The surface covered by the binder, a nanobody, lay on the acyl-homoserine-lactone synthase of Rhizobium etli. It consisted mostly of helices and loops, which presented hydrophobic side chains alongside arginines and aspartates. All structures and binding effects were computed rather than measured.

Target sequence: MLRILTKDMLETDRRAFDEMFRARAAVFRDRLGWQVDVRDQWERDRYDEAEDPVYLVTQQPSGTLTGSLRLLPTTGATMLKSEFRHFFDQPIDVDSPTTWECTRFCLHPHAGDMKQSRAVATELLSGLCDLALDTGIENIVGVYDVAMVAVYRRIGWRPTPLARSRPEIGKLYVGLWDVTADNCRTLRANLSRLLEQASPYPARVLVDGGMR

Starting nanobody sequence: EVQLVESGGGLVQPGGSLRLSCAASGFTLRKNNMYWVRQAPGKGLEWVSEINWYDGDTKYPQSVRGRFTISRDNAKNTLYLQMNSLRPEDTAVYYCAKDPEYPFIPVPDIEDLVRGQGTLVTVSS

Folding the sequences together gives this model.
Amino acid sequence: MLRILTKDMLETDRRAFDEMFRARAAVFRDRLGWQVDVRDQWERDRYDEAEDPVYLVTQQPSGTLTGSLRLLPTTGATMLKSEFRHFFDQPIDVDSPTTWECTRFCLHPHAGDMKQSRAVATELLSGLCDLALDTGIENIVGVYDVAMVAVYRRIGWRPTPLARSRPEIGKLYVGLWDVTADNCRTLRANLSRLLEQASPYPARVLVDGGMR
Amino acid sequence: EVQLVESGGGLVQPGGSLRLSCAASGFTLRKNNMYWVRQAPGKGLEWVSEINWYDGDTKYPQSVRGRFTISRDNAKNTLYLQMNSLRPEDTAVYYCAKDPEYPFIPVPDIEDLVRGQGTLVTVSS
């Protein structure tokens, strides 16, 4: 089941936030070795603390989170304008009321098979596309590694590359994901196909505090 | 350099047992989802078992559930597959596998897994 979290829900949805920030620490620092700040087993940065991000999460009927991502409006502070700015020879200053930045795309650590993990990633991006379409967001911007090109192609939502990082940084790109009814439809179709090939994805059953 | 070396395959009668081993080097086994996959003659790759890097939870398809057990010894950097009550349809090359090296979040596909050379298991009377 897809859920939207905002900071005003921190006290009422404390378990969900705890699971998300612990999952970010486990994945980004412990598994991937990213240079991120972890305190009390939570990975949070200044955007979580000082800005008003929107989080998308996927949740099992048990209440356990399986994936998450973070959204920030490009009319405010973003990682692309700051932490990622020096990755690129030319600044890619995206500032539009209809463009939002996605960061911290995270498949949570849990016991699962490969098809369930693909379904979680596809559901998370399908939910992002649907939310963006419904709210008038026209584009999602983010930084991605070249290794993710095959993943986005398989999921059915590929970015247009806007810039490539300097060689010493790695093979990173700024990407622009186009929000259209066609793209959202493709994501829903691909999610349905994955669910037909595996046990029903838990996000379609009732969960604590939410419906579907 | 990442290396996965499977061993323990052989010829066994139906109803028999085998234990497969996979010696891993060039990476830390406990930081990776680990898998056994198999390929029967003339068929595609089939997922057989998985152990989660984070909590050690195990998963199996219905075809082997109750008969096969994946396990790991993190101190020896070694993965195991205990196969009991073997059937002729279990005849395959068995591969130890891990997720590919990612600079960020893995979304695994069976074809993208990093596999060893495999070990042949033949179940025949």

Residues were numbered sequentially along each chain, without an antibody numbering scheme. Each round changed the best design so far, initially the starting nanobody.

Round 1 put tryptophan in place of Asn52, a CDR2 residue that only grazed target His110 and Gly112. The variant was predicted to bind less tightly than the starting design and was dropped. It could not be placed reliably on the target, so no contacts explained the loss.

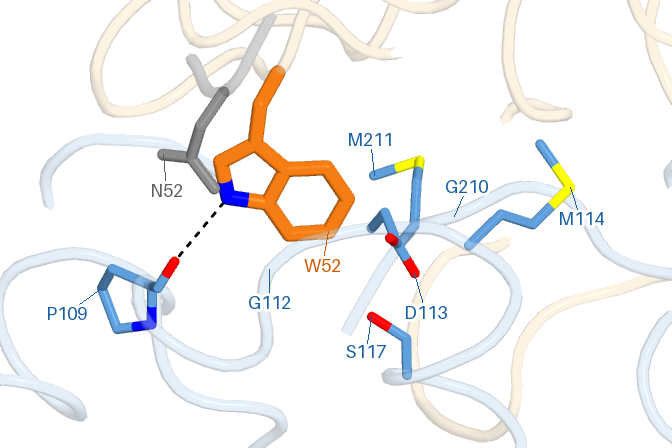
Tryptophan in place of Asn52 with target Pro109, Gly112, Asp113 and Met114, the old side chain in gray, the new in orange and target residues in blue. These views use one predicted model apiece and draw its polar contacts as dashes; the text goes by what most predictions agree on, which may be fewer bonds.

Round 2 put threonine in place of Phe104, which rested against target Trp34 from CDR3. Set against the starting design, the variant showed superior predicted binding and was carried forward. Threonine kept the Trp34 contact, and binder Lys59 reached target Asp113. The smaller, polar side chain may have fitted more easily than a ring.

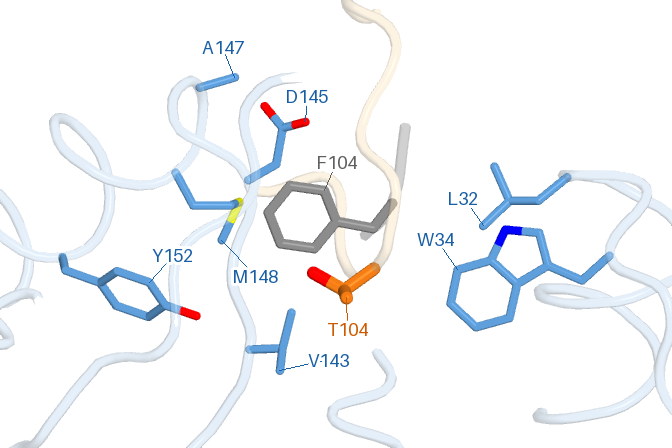
Threonine in place of Phe104, with target Leu32, Trp34 and Met148.

Round 3 introduced methionine in place of Pro108, a CDR3 residue in marginal contact with target Met114 and Arg154. Prediction placed it slightly above the best design so far, and it was retained. Methionine lay against target Arg118, Val151 and Ile155, while binder Pro103 gained a backbone hydrogen bond to target Arg31. The long, flexible side chain probably covered nonpolar surface beyond proline's reach.

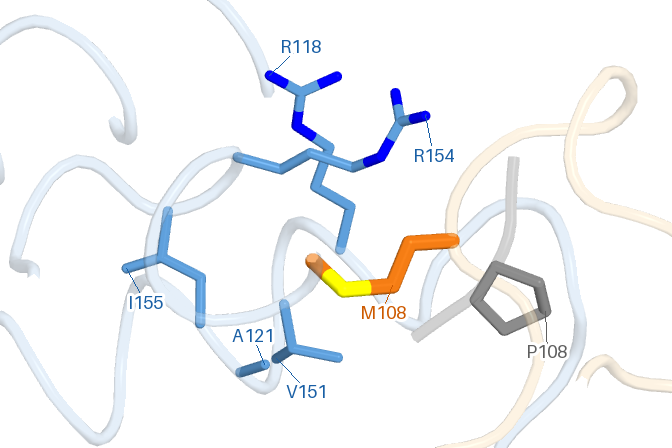
Methionine in place of Pro108, with target Arg118, Val151 and Ile155 and the old binder laid onto the new pose.

Round 4 tested isoleucine in place of Val107, which touched target Met114 from CDR3. The variant was expected to bind slightly less tightly than the best design so far and was set aside. Isoleucine kept Met114 and added a backbone hydrogen bond to target Ser117, but the binder shifted and its Tyr102 left target Ala150 and Val151. The extra bulk may have cost more than it added.

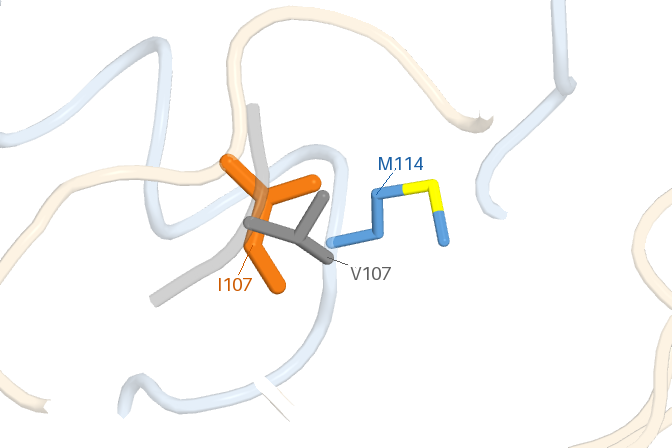
Isoleucine in place of Val107, with target Met114.

Round 5 put phenylalanine in place of Tyr54, a CDR2 residue lying against target Ala26, Pro109 and His110. Compared with the best design so far, its modelled binding was inferior, and tyrosine stayed. The ring kept the same partners, but binder Lys31 lost a backbone hydrogen bond to target Arg31. The contacts did not show why the hydroxyl mattered.

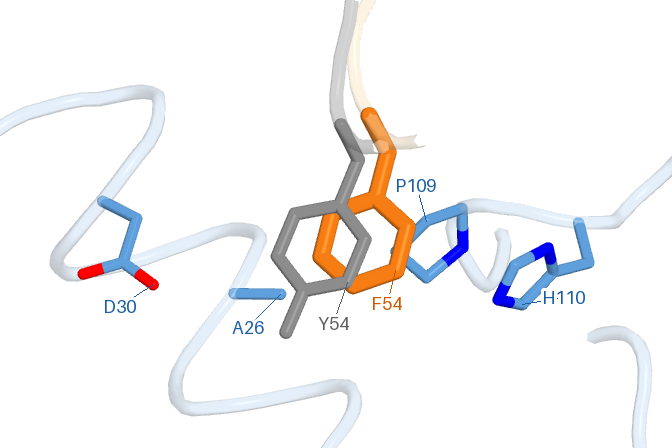
Phenylalanine in place of Tyr54, with target Ala26, Pro109 and His110.

Round 6 introduced phenylalanine in place of Ile105, which sat in CDR3 against target Phe105, Leu107, Met148 and Val151. The calculation placed it about level with the best design so far, and it was not adopted. The ring kept target Phe105 and Met148 but exchanged the others for Tyr152, apparently an even trade of hydrophobic contacts.

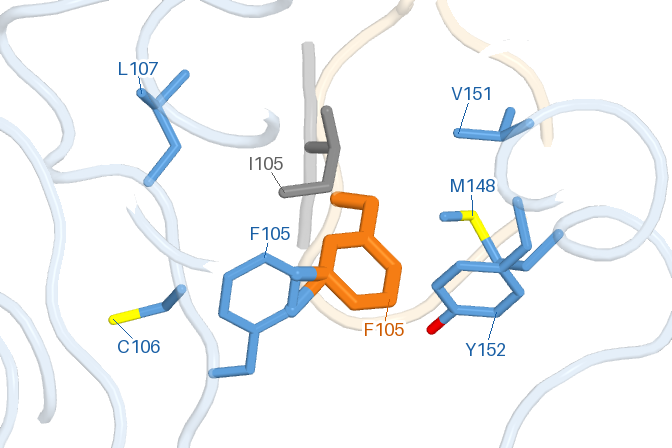
Phenylalanine in place of binder Ile105, with target Phe105, Met148 and Tyr152.

Round 7 put phenylalanine back in place of Thr104. By then, threonine contacted target Val27, Phe28 and Cys106 and was hydrogen bonded to the backbone of target Phe105 and, through its own backbone, to that of Leu107. The variant was predicted to bind less tightly than the best design so far and was discarded. The binder moved, and the ring met target Leu32 and Met148 without either bond, suggesting that threonine allowed a closer approach to the target backbone.

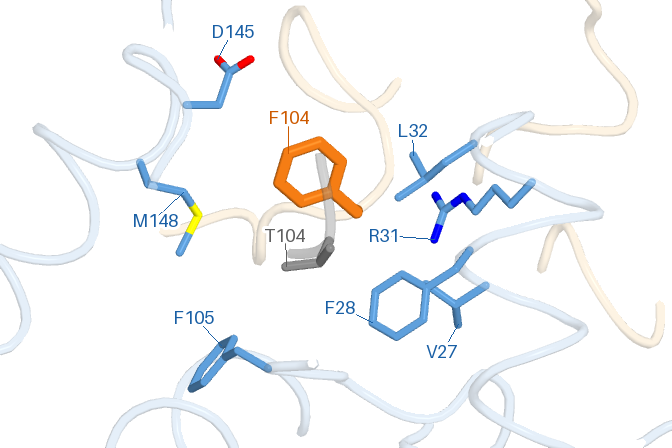
Phenylalanine in place of Thr104, with target Val27, Phe28, Leu32 and Met148.

Round 8 combined tryptophan in place of Asn52, by then hydrogen bonded to the backbone of target Pro109, with isoleucine in place of Thr104, whose contacts were as just described. Set against the best design so far, the pair showed about the same predicted binding and was not kept. In a shifted pose, tryptophan bonded to the backbone of target Gly112 and touched Asp113 and Met114, while isoleucine met target Phe105 and Met148 without hydrogen bonds. Gains and losses may have cancelled.

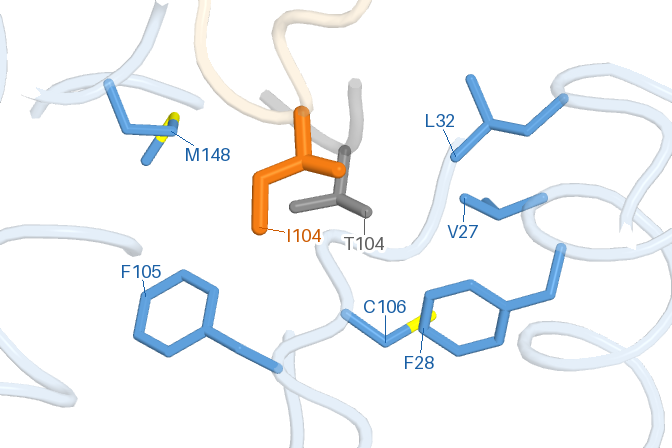
Isoleucine in place of Thr104, with target Val27, Phe28, Phe105 and Met148.

Round 9 made two CDR3 substitutions: glutamine in place of Val107, which touched target Met114, and glutamate in place of Asp109, which formed salt bridges with target Arg118 and Arg154. Prediction placed the pair far below the best design so far, and it was dropped. No dependable pose emerged. Added polarity beside Met114 or a longer acidic side chain could each have been responsible.

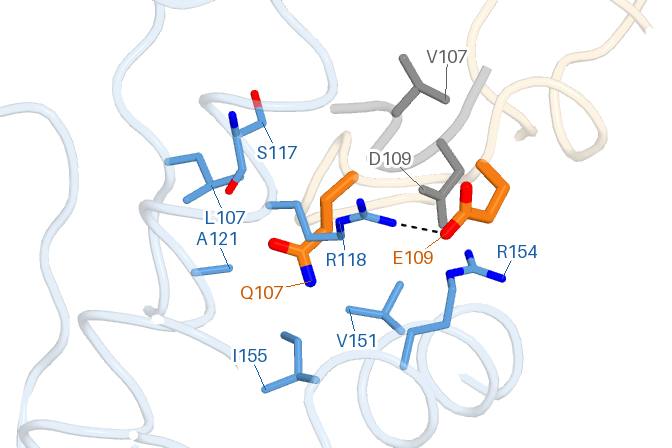
Glutamine in place of Val107 and glutamate in place of Asp109, with target Arg118, Val151 and Arg154.

Round 10 tested valine in place of Tyr102, a CDR3 residue covering target Ala150 and Val151. The variant was expected to bind less tightly than the best design so far, so tyrosine remained. Valine touched target Arg31 and Leu32 instead, and binder Lys31 and Pro103 lost their backbone hydrogen bonds to that arginine. Valine was perhaps too short to span tyrosine's patch.

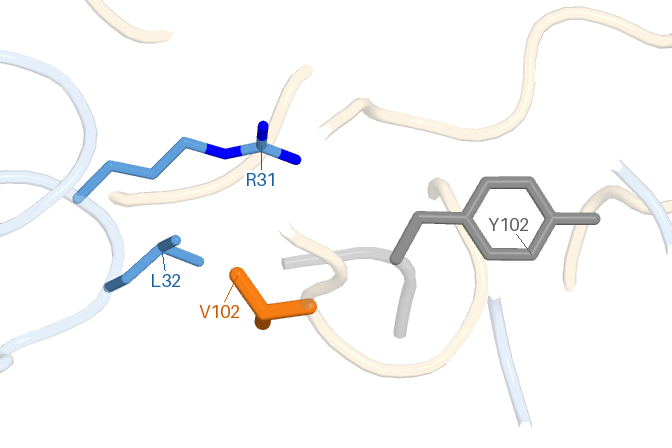
Valine in place of Tyr102, with target Arg31 and Leu32 and the old binder laid onto the new pose.

Round 11 paired tryptophan in place of Asn52, which bonded to the backbone of target Pro109, with glycine in place of Ile105, which contacted target Phe105, Leu107, Met148 and Val151. Compared with the best design so far, computed binding was far superior, and both substitutions were carried forward. Tryptophan kept the Pro109 bond and spread over target Ala111, Gly112 and Asp113, whereas glycine only brushed target Leu107 and Met148. The binder shifted, its Lys31 and Glu50 gaining hydrogen bonds to the backbones of target Asp30 and Met114, respectively. Glycine may have let CDR3 settle into a pose that suited tryptophan, but neither substitution could be credited alone.

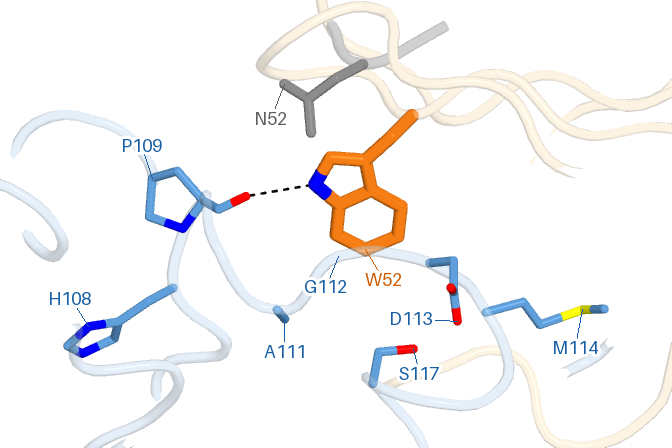
Tryptophan in place of Asn52, with target Pro109, Ala111, Gly112 and Asp113.

Round 12 put glutamate in place of Asp99, the CDR3 salt-bridge partner of target Arg31. The calculation placed it far below the best design so far, and it was rejected. The bridge survived, but binder Tyr35 and Glu50 lost contact with target Met114. Accommodating the longer acid may have displaced other parts of the interface.

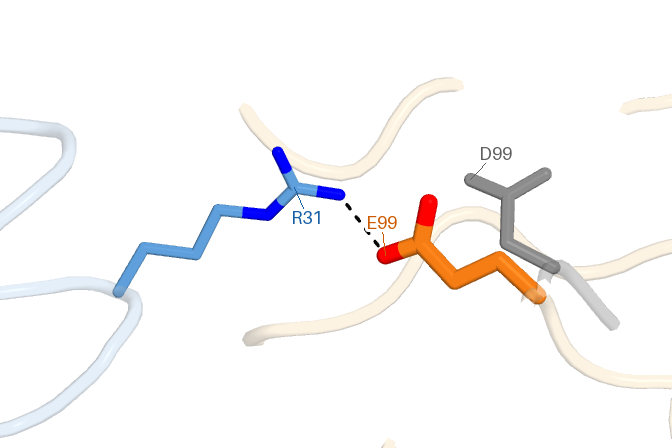
Glutamate in place of Asp99, with target Arg31.

Round 13 combined asparagine in place of Trp52, which lay along the target loop from Pro109 to Asp113, with phenylalanine in place of Asp112, a CDR3 salt-bridge partner of target Arg154. The variant was predicted to bind far less tightly than the best design so far and was discarded. Asparagine kept only the Pro109 hydrogen bond, and phenylalanine touched Arg154 without pairing with its charge. Either loss, or both, could have mattered.

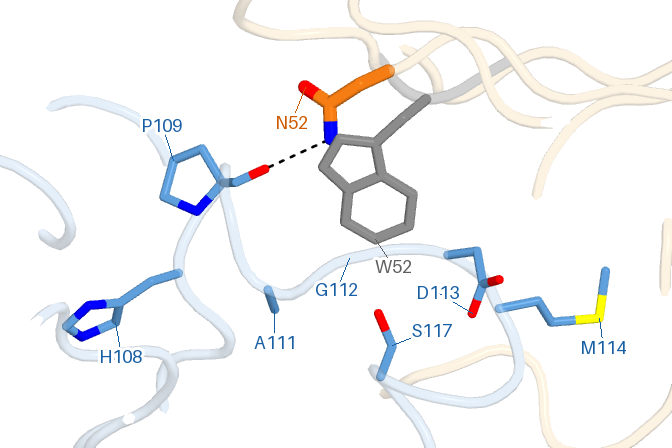
Asparagine in place of Trp52, with target Pro109, Ala111, Gly112 and Asp113.

Round 14 introduced glutamine in place of Met108, which lay against target Arg118, Val151, Arg154 and Ile155 and made a backbone hydrogen bond to Arg118. Set against the best design so far, its modelled binding was far inferior, and methionine stayed. No trustworthy pose was obtained. Because the two side chains were similar in length, the polar amide was probably unsuited to this largely nonpolar contact.

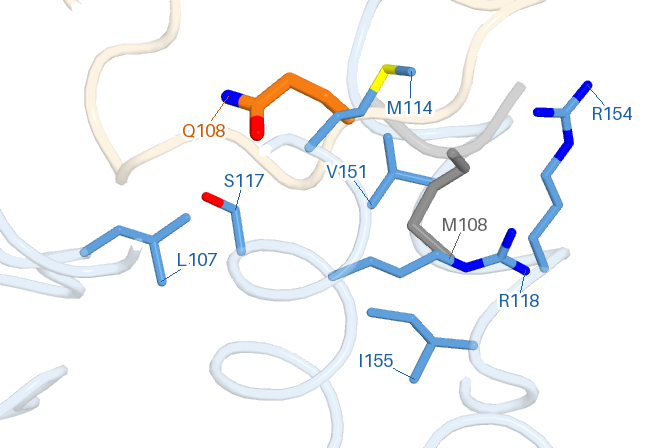
Glutamine in place of Met108, with target Arg118, Val151, Arg154 and Ile155.

The best design overall came from round 11 and differed from the start by Trp52, Thr104, Gly105 and Met108. It was predicted to bind far better than the starting nanobody, with moderate confidence in the modelled interface.

Final sequence: EVQLVESGGGLVQPGGSLRLSCAASGFTLRKNNMYWVRQAPGKGLEWVSEIWWYDGDTKYPQSVRGRFTISRDNAKNTLYLQMNSLRPEDTAVYYCAKDPEYPTGPVMDIEDLVRGQGTLVTVSS

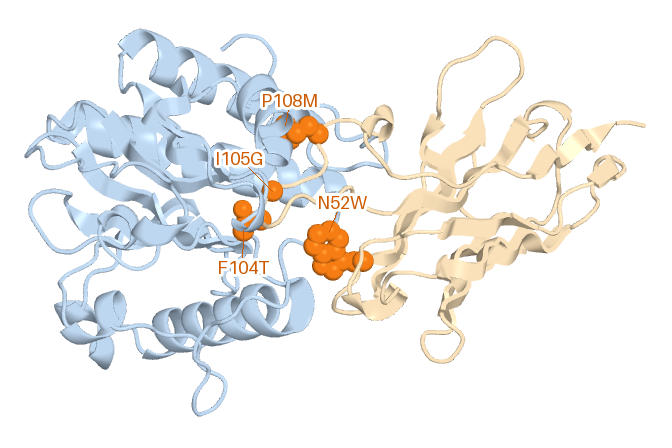
The whole final complex, with the target pale blue, the binder pale orange and side chains that differ from the start as orange spheres.

The predictions favored a binder whose CDR3 joined hydrophobic packing to well-placed acids. They preferred a long, nonpolar Met108 against target Val151 and Ile155, a small, polar Thr104 beside target Trp34 and Phe105, and an aromatic Tyr102 over target Ala147 and Val151. Binder Asp99 paired with target Arg31, and binder Asp109 and Asp112 with target Arg154, although the latter two acids were never changed alone. Binder Tyr35, Trp47, Glu50, Val107 and Ile110 gathered around target Met114. In CDR2, the predictions favored Tyr54 on target Pro109 and Trp52 along the adjoining loop, though tryptophan accompanied an improvement only when paired with Gly105. They disfavored phenylalanine at binder positions 54 and 104, valine at 102 and, mildly, isoleucine at 107. The changes they most strongly disfavored were glutamate at 99, glutamine at 108, and the pairs Gln107 with Glu109 and Asn52 with Phe112.